# Mutating a minibinder against a DUF1569 protein

The target was a DUF1569 domain-containing protein from Neolewinella.

Target sequence: MYPSIFDTATTEAMLTRLEGISADTTPQWGKMNAGQMLAHLNVAYDITNGKLPVSYNPFMRLMLKMFVKKIVVGSKPYAKNGQTAPVFIIEGDRDFATEKAKLIANMNAVEAEGAAAYEGRVSPSFGKMSSQEWSNQFWKHMDHHFTQFGV

Starting binder: QNEELSEKEIKEITKEFRKEAKAVLKTYKEKGDPMAKIVEKMLKALDEDPKKFIKAMFRKFAHYIF

Modelled complex:
């Protein structure tokens, strides 16, 4: 059972981890720098809140729902060498301070909005999701990349 | 890591995939979309060996995460 991203204690713990990352922190694996990693995390929030529109054809929605959703929202952690979906690939430099401020705002907004606002909200990739499934998705994604950067 | 699917899980996934894939197939057939042939092949492979098909799809798509 993963911590709930809707709890203040979870937000505080994740913010503490984030403060351990600087613009020049190098990853323990993979090729992203710190600014790119934060931008990568922020894409998930932009998709969820509609700022980045994403749609999949019916075949891809079927395959994502049937064979990817459980990996993303389930109880097991992500594999270190997993492939990144095209919309999450960050090309070029990203300003660390800007992306950090954006990620902090995103975490705080999700906590403030609360679980009820997420219960039944539609994911472009996975369809209707429970608040628990949303929480697992965001928490696991952040935990994976924070761990990647040594925190 | 233990990533084995139980026989119960495979049966449930098989039932749901067949239902959802048939709906997707109907959509593609109505539009004349060549993707209909791909979905038909998948439904045939599912019917021939559900366990083999489901395991192969998890393996093939497990790399499309964040």
């Amino acid at each position: 059972m993963y911590p709930s991203i809707f709890d203040t204690a979870t937000t505080e713990a994740m913010l503490t981890r984030l403060e351990g990352i600087s613009a020049d922190t190098t990853p323990q694996w993979g090729k992203m720098n710190a600014g790119q990693m934060l931008a990568h995390l922020n894409v998930a929030y932009d998709i969820t809140n509609g700022k980045l529109p994403v749609s999949y054809n019916p075949f891809m929605r079927l395959m994502l729902k049937m064979f990817v959703k459980k990996i993303v929202v389930g109880s097991k952690p992500y594999a270190k060498n997993g492939q990144t979906a095209p919309v999450f690939i960050i090309e070029g430099d990203r300003d660390f301070a800007t992306e950090k401020a954006k990620l902090i705002a995103n975490m705080n907004a999700v906590e403030a909005e609360g679980a009820a606002a997420y219960e039944g909200r539609v994911s472009p990739s996975f369809g209707k999701m429970s608040s628990q499934e949303w929480s697992n998705q965001f928490w696991k994604h952040m935990d994976h990349h924070f761990t990647q950067f040594g925190v | 890591q233990n990533e084995e699917l139980s026989e119960k899980e495979i049966k449930e996934i098989t039932k749901e995939f067949r239902k959802e894939a048939k709906a997707v197939l109907k959509t593609y057939k109505e539009k004349g979309d060549p993707m209909a042939k791909i979905v038909e092949k998948m439904l045939k492979a599912l019917d021939e060996d559900p366990k083999k098909f489901i395991k192969a799809m998890f393996r093939k798509f497990a790399h499309y995460i964040f």

All structures and mutation effects described here came from computation, not from experiment.

## Trial 1

Applied to the starting binder, our first parent, I13V+I54V+A62S+F66L was predicted to be neutral for binding. The binder's F66 had sat among target V72, Y78, F88, Q137 and H141. Leucine kept most of that packing but lost Y78 and a backbone hydrogen bond to target T84. Binder V54 only grazed target F67, and positions 13 and 62 remained peripheral. The parent was kept.

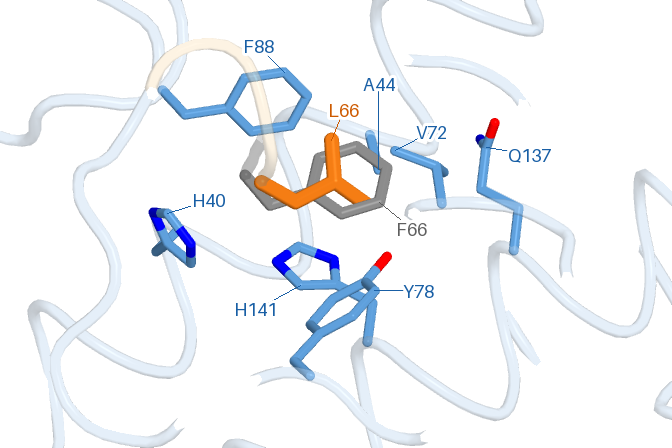
F66L near target V72, Y78, F88 and H141, with the old side chain in gray, the new one in orange and target residues in blue. Throughout, dashed lines are the polar contacts of just the one model drawn; the text follows the consensus of the predictions, so the two can differ.

## Trial 2

For the N2Y+V24L+Y28G+M35F variant, predicted binding stayed about the same, and so the parent remained. Glycine removed binder Y28's packing against target P58 and F59, along with its hydrogen bond to the F59 backbone. Binder F35 still covered F59 and I38 joined it, which may have compensated. L24 kept valine's contacts.

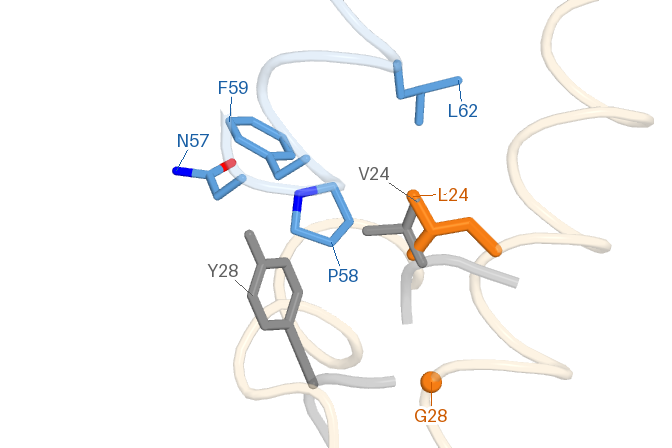
V24L and Y28G beside target P58, F59 and L62.

## Trial 3

With E16D+V24I+F58L+F66V, the interface was expected to weaken. Valine at binder position 66 only brushed target Y78 and H141, perhaps lacking the shape to fill that largely aromatic pocket. Binder D16 and L58 kept their partners, and I24 even added target F59. None was carried forward.

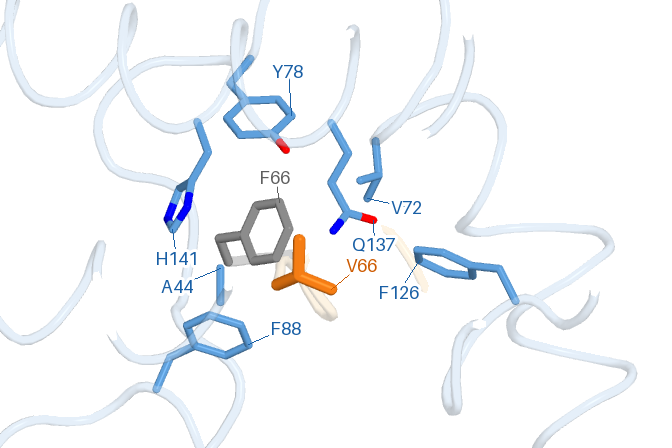
F66V among target V72, Y78, F88 and H141.

## Trial 4

Applied to the same parent, Y28Q+M35P+F58I+F66L was predicted to be detrimental to binding. Binder Q28 and P35 both largely let go of target F59, and proline may also have strained the second helix. F66L had been tolerated in trial 1, so suspicion fell on the other mutations, and the set was dropped.

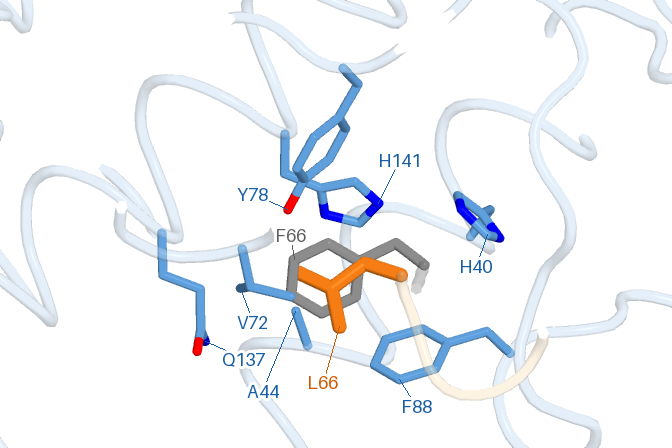
F66L facing target V72, F88, Q137 and H141.

## Trial 5

For F17V+I38V+F61D, modelled binding deteriorated, leaving the parent in place. Binder F17 had spanned target L62, M66 and F67, and the shorter valine no longer reached L62. At binder position 61, a ring resting on target M63 became a carboxylate against target F67. Burying charge on so oily a surface was probably costly.

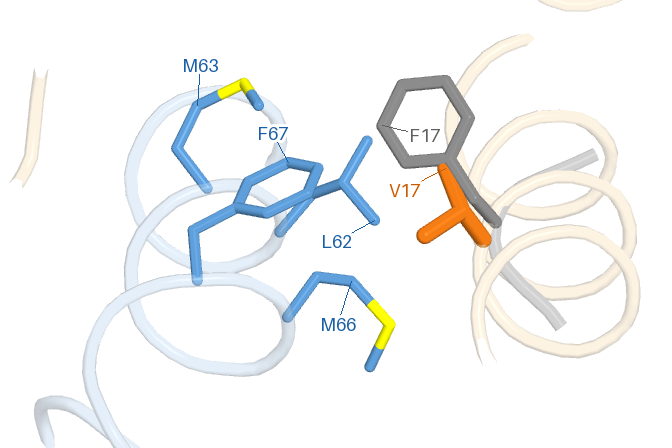
F17V opposite target L62, M63, M66 and F67.

## Trial 6

When V24I+F61M+I65L+F66P was applied, contact with the target was expected to strengthen. Binder F61 had packed only against target M63, whereas the flexible methionine also reached L64, F67 and V68. Binder I24 added target F59.

In the binder's tail, L65 gave up target V72 and Y78 but formed a backbone hydrogen bond with A85. P66 lost target Q137 and the bond to T84, yet still nestled against V72, Y78, F88 and H141, possibly stiffening the tail. No mutation could be credited alone, and all four went into the new parent.

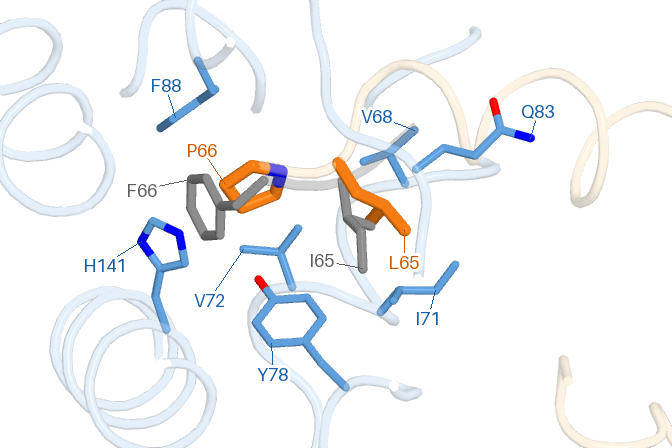
F66P and I65L beside target I71, V72, Y78, F88 and H141.

## Trial 7

On this new parent, A21L+I24W+Y28F+V39A was predicted to be strongly detrimental to binding and was discarded. Binder F28 lacked the hydroxyl that had bonded to the target's F59 backbone, and A39 fell short of F59's side chain. W24 kept isoleucine's partners. Binder L21 gained no packing despite its bulk and may have crowded its neighbors.

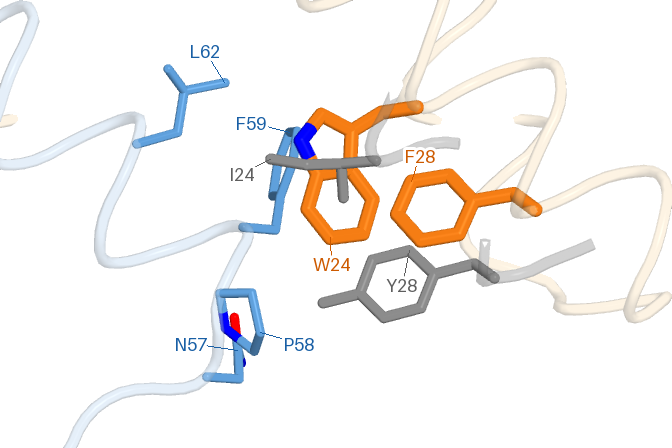
I24W and Y28F next to target P58, F59 and L62.

## Trial 8

For E16D+A21D+I24K+Y28L, predicted binding deteriorated sharply. No reliable complex emerged, so there were no new contacts to inspect. Binder positions 21 and 24 had faced the target's hydrophobic F59 and L62, a plausibly poor home for charged side chains. The parent stood.

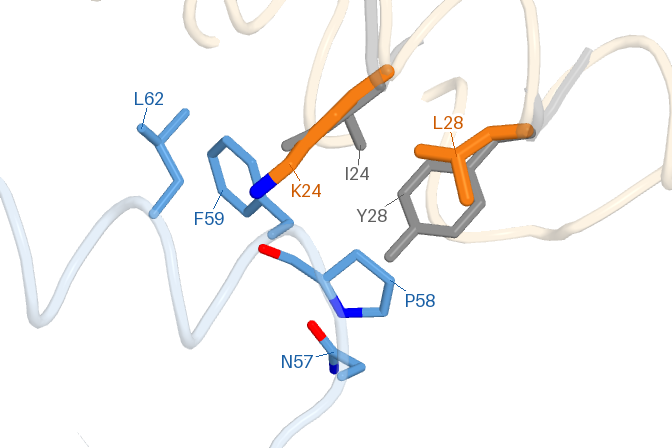
I24K and Y28L near target P58, F59 and L62, with the variant laid onto the parent's pose.

## Trial 9

With E3A+E16L+E20K+Y64S, the interface was expected to weaken, and the variant was set aside. Binder E3 and E20 had formed salt bridges with target K70 and K65, respectively. Both vanished, and K20 put positive charge near a lysine. Binder S64 also lost tyrosine's packing against target M60 and L64, while L16 simply kept target M66.

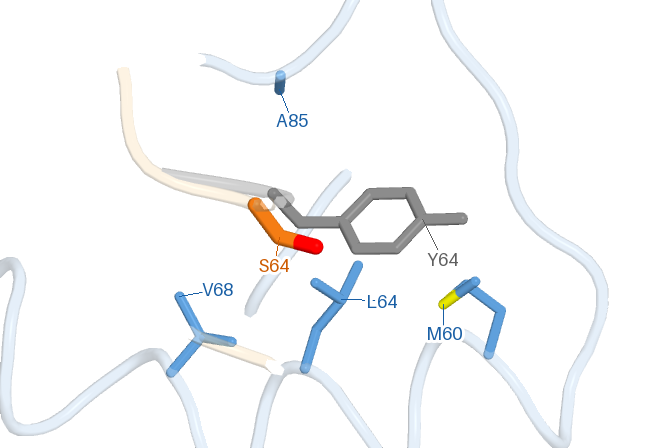
Y64S near target M60, L64, V68 and A85.

## Trial 10

Applied to the parent, F17Y+M42F+I54T+P66F was predicted to be very harmful to binding. Binder Y17 lost target F59, M63 and F67, suggesting that its hydroxyl fitted poorly there, and T54 retreated from F67. The larger binder F42 spread onto target M66 and F67, and F66 recovered its original contacts, but those gains did not earn the variant a place.

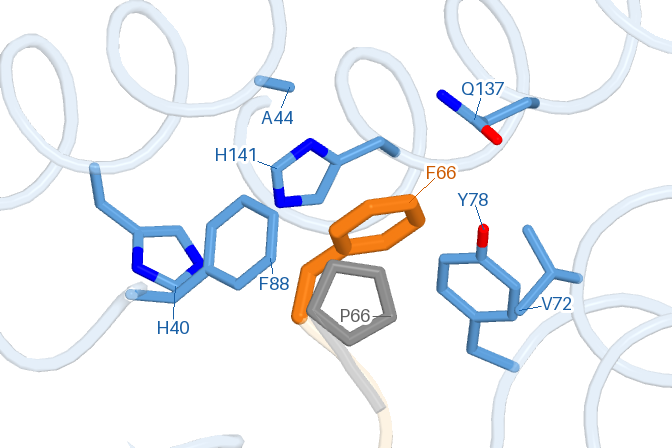
P66F among target V72, Y78, F88, Q137 and H141.

## Trial 11

For A56E+M57Q+H63G, binding persisted essentially unchanged in the predictions, so the parent stayed. Binder Q57 packed against target M63 and F67 as methionine had, and position 56 remained off the interface. Binder G63 lost histidine's hydrogen bonds to target Q83 and A85, which therefore looked dispensable.

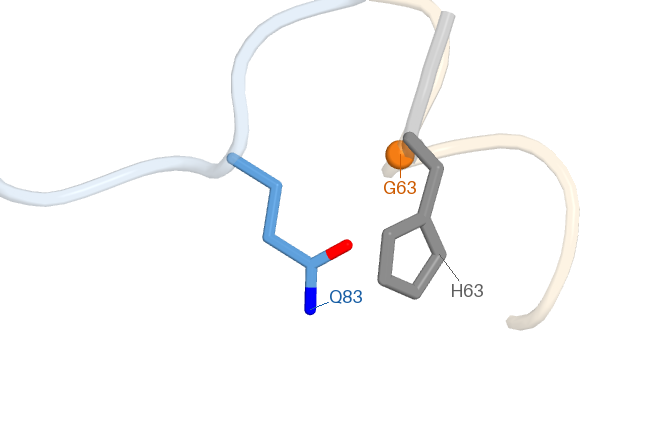
H63G beside target Q83.

## Trial 12

When V39T+F58Y+P66W was applied, contact with the target was expected to weaken. Binder W66 gained hydrogen bonds to target Y78 and T84, and Y58 stayed on target F67. However, the more polar T39 slipped away from target F59, as did binder F17 and I24. That loosening may have outweighed the new bonds, and the parent was retained.

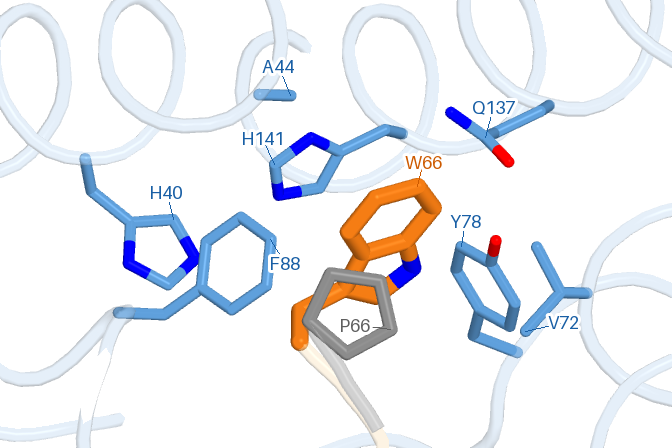
P66W near target Y78, F88, Q137 and H141.

## Trial 13

The combination A21M+I24W+L65H+P66T was predicted to be severely detrimental to binding and went no further. No dependable pose was found, leaving the cause uncertain. It enlarged binder A21 next to target F59 and L62, and also put polar residues in the tail, which had rested on target I71, V72 and F88.

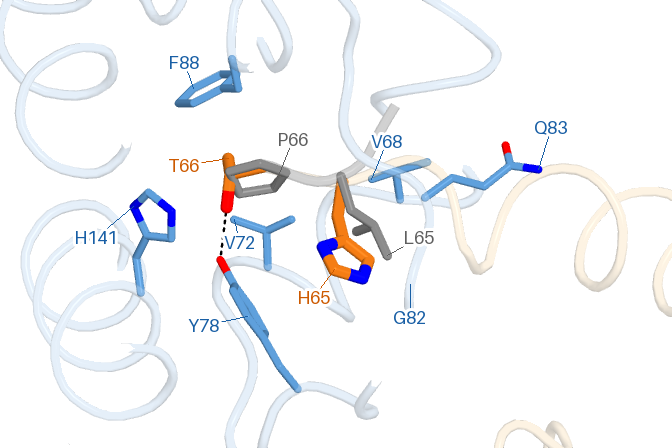
P66T and L65H near target V72, Y78 and F88, with the other neighboring target residues drawn.

## Trial 14

For A21V+I54R+F58Q+P66A, modelled binding deteriorated badly, and the parent was kept. Binder I54 and F58 had both packed against target F67, which arginine and glutamine hardly touched. Binder A66 lost target V72 and Y78. V21 added no packing, and once again a larger residue there accompanied a steep drop.

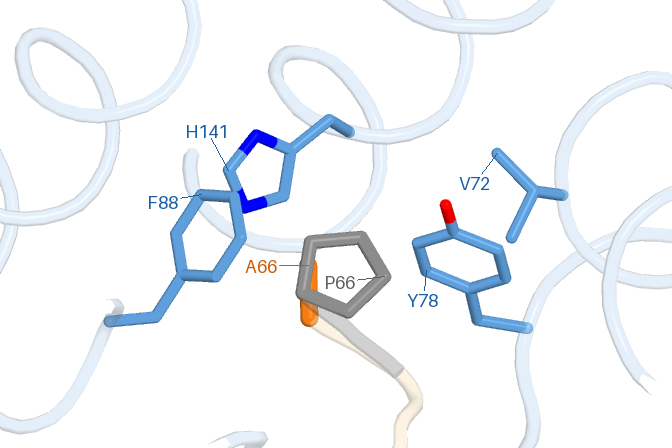
P66A facing target V72, Y78, F88 and H141.

## Trial 15

With E3D+F17E+F58W+A62L, the interface was expected to weaken greatly. Binder E17 brought charge to a hydrophobic surface and lost target F59, M63 and F67. Binder W58 also left F67, moving to target I71, and L62 made only glancing contact. The shorter binder D3 lost the salt bridge to target K70. Nothing was kept.

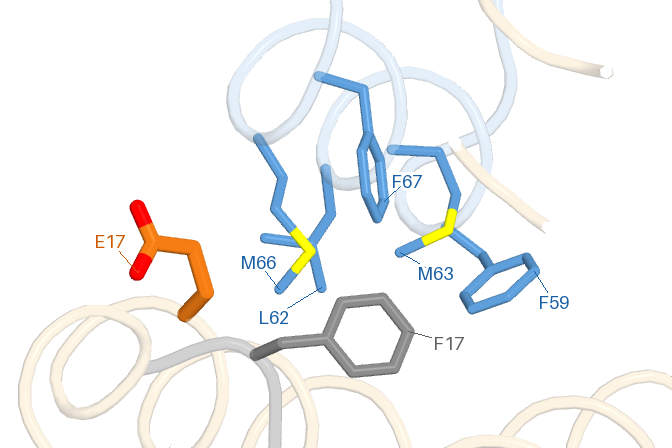
F17E opposite target F59, L62, M63, M66 and F67.

## Trial 16

Applied to the parent from trial 6, E12D+I24W+M42H was predicted to be beneficial for binding, and it became the new parent. Binder W24 retained the packing against target P58, F59 and L62 and added a hydrogen bond to the P58 backbone, something isoleucine's side chain cannot do. Binder H42 kept target F59 and M63, while D12 had no stable contact.

The salt bridges shifted too, with binder E9 moving from target K70 to K76 and binder E16 taking up K70. I24W had fared badly in trials 7 and 13, but each time alongside a larger residue at position 21.

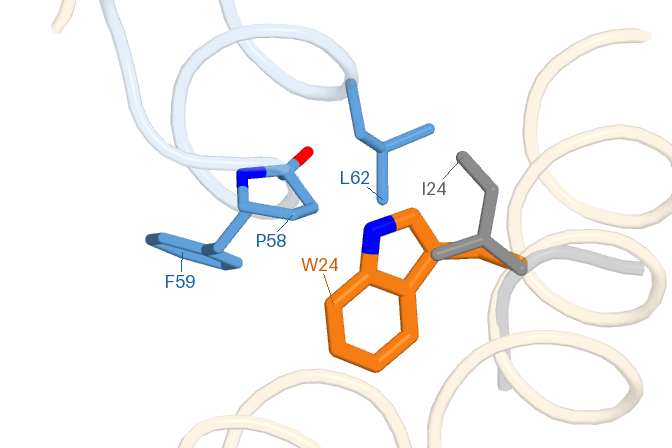
I24W against target P58, F59 and L62, with the previous binder laid onto the new pose.

## Trial 17

For W24I+M57Q+F58Y+H63G, predicted binding held roughly level, so the parent remained. Binder I24 lost the hydrogen bond to target P58, and the salt bridges shifted back, which cautioned against crediting tryptophan alone for the previous gain. Binder Q57 and Y58 both stayed on target F67, and G63 again gave up target Q83 at no evident cost.

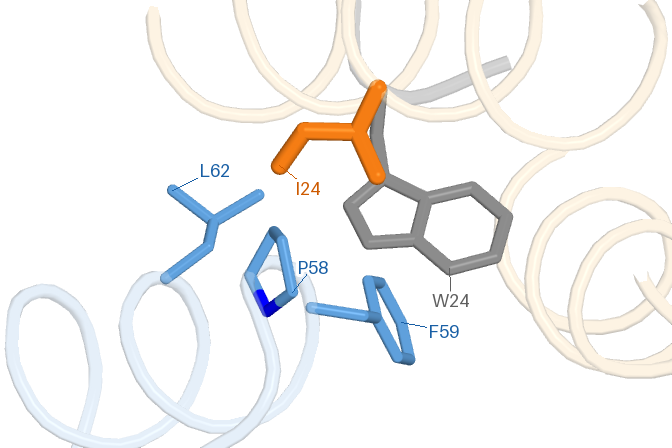
W24I against target P58, F59 and L62, with the parent laid onto the new pose.

## Trial 18

When F17N+E20A+Y28F was applied, contact with the target was expected to weaken drastically, and the variant was rejected. The small, polar N17 lost target F67. Binder A20 could not form the salt bridge to target K65, and F28 lost the hydrogen bond that tyrosine had made to target R61 in this parent.

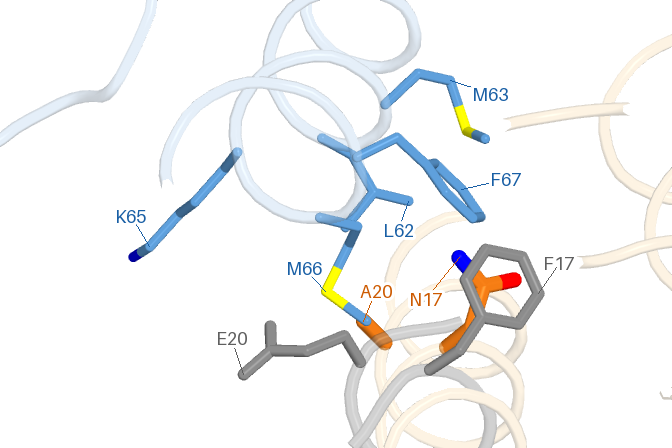
F17N and E20A near target L62, K65, M66 and F67.

## What this target wants

The best design came from trial 16 and carried E12D+V24W+M42H+F61M+I65L+F66P relative to the start. It had a confidently modelled interface and was predicted to bind better than the starting binder.

Final binder: QNEELSEKEIKDITKEFRKEAKAWLKTYKEKGDPMAKIVEKHLKALDEDPKKFIKAMFRKMAHYLP

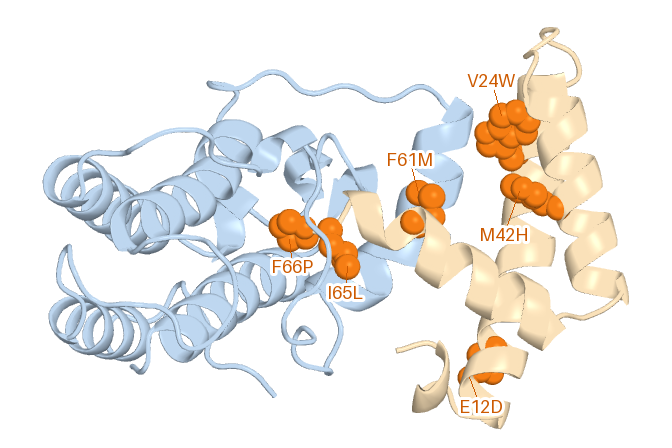
The final complex, with the target in pale blue, the binder in pale orange and side chains that differ from the start as orange spheres.

Because mutations came in groups, these preferences are inferences. Above all, the predictions favored hydrophobic cover for the target helix running from P58 to V72. On the binder, that meant phenylalanine at 17, an aromatic such as phenylalanine at 58 and methionine at 61 around target F67. Near target F59, it meant tryptophan or isoleucine at 24 and valine at 39, with histidine or methionine at 42. Tyrosine looked the safest choice at 28, although one variant managed with glycine.

In the tail, the predictions favored tyrosine at 64, leucine at 65 and proline at 66, the last sitting against target V72, Y78, F88 and H141. Larger residues at 66 could add contacts but never appeared in an improved design. Along the edge, binder glutamates at 9, 16 and 20 complemented target K76, K70 and K65, while binder positions 57 and 63 were forgiving.

The things to avoid were replacing binder F17, enlarging A21, removing the negative charge at 20 and placing charged side chains against the hydrophobic patch. Every variant that did any of these was predicted to bind worse.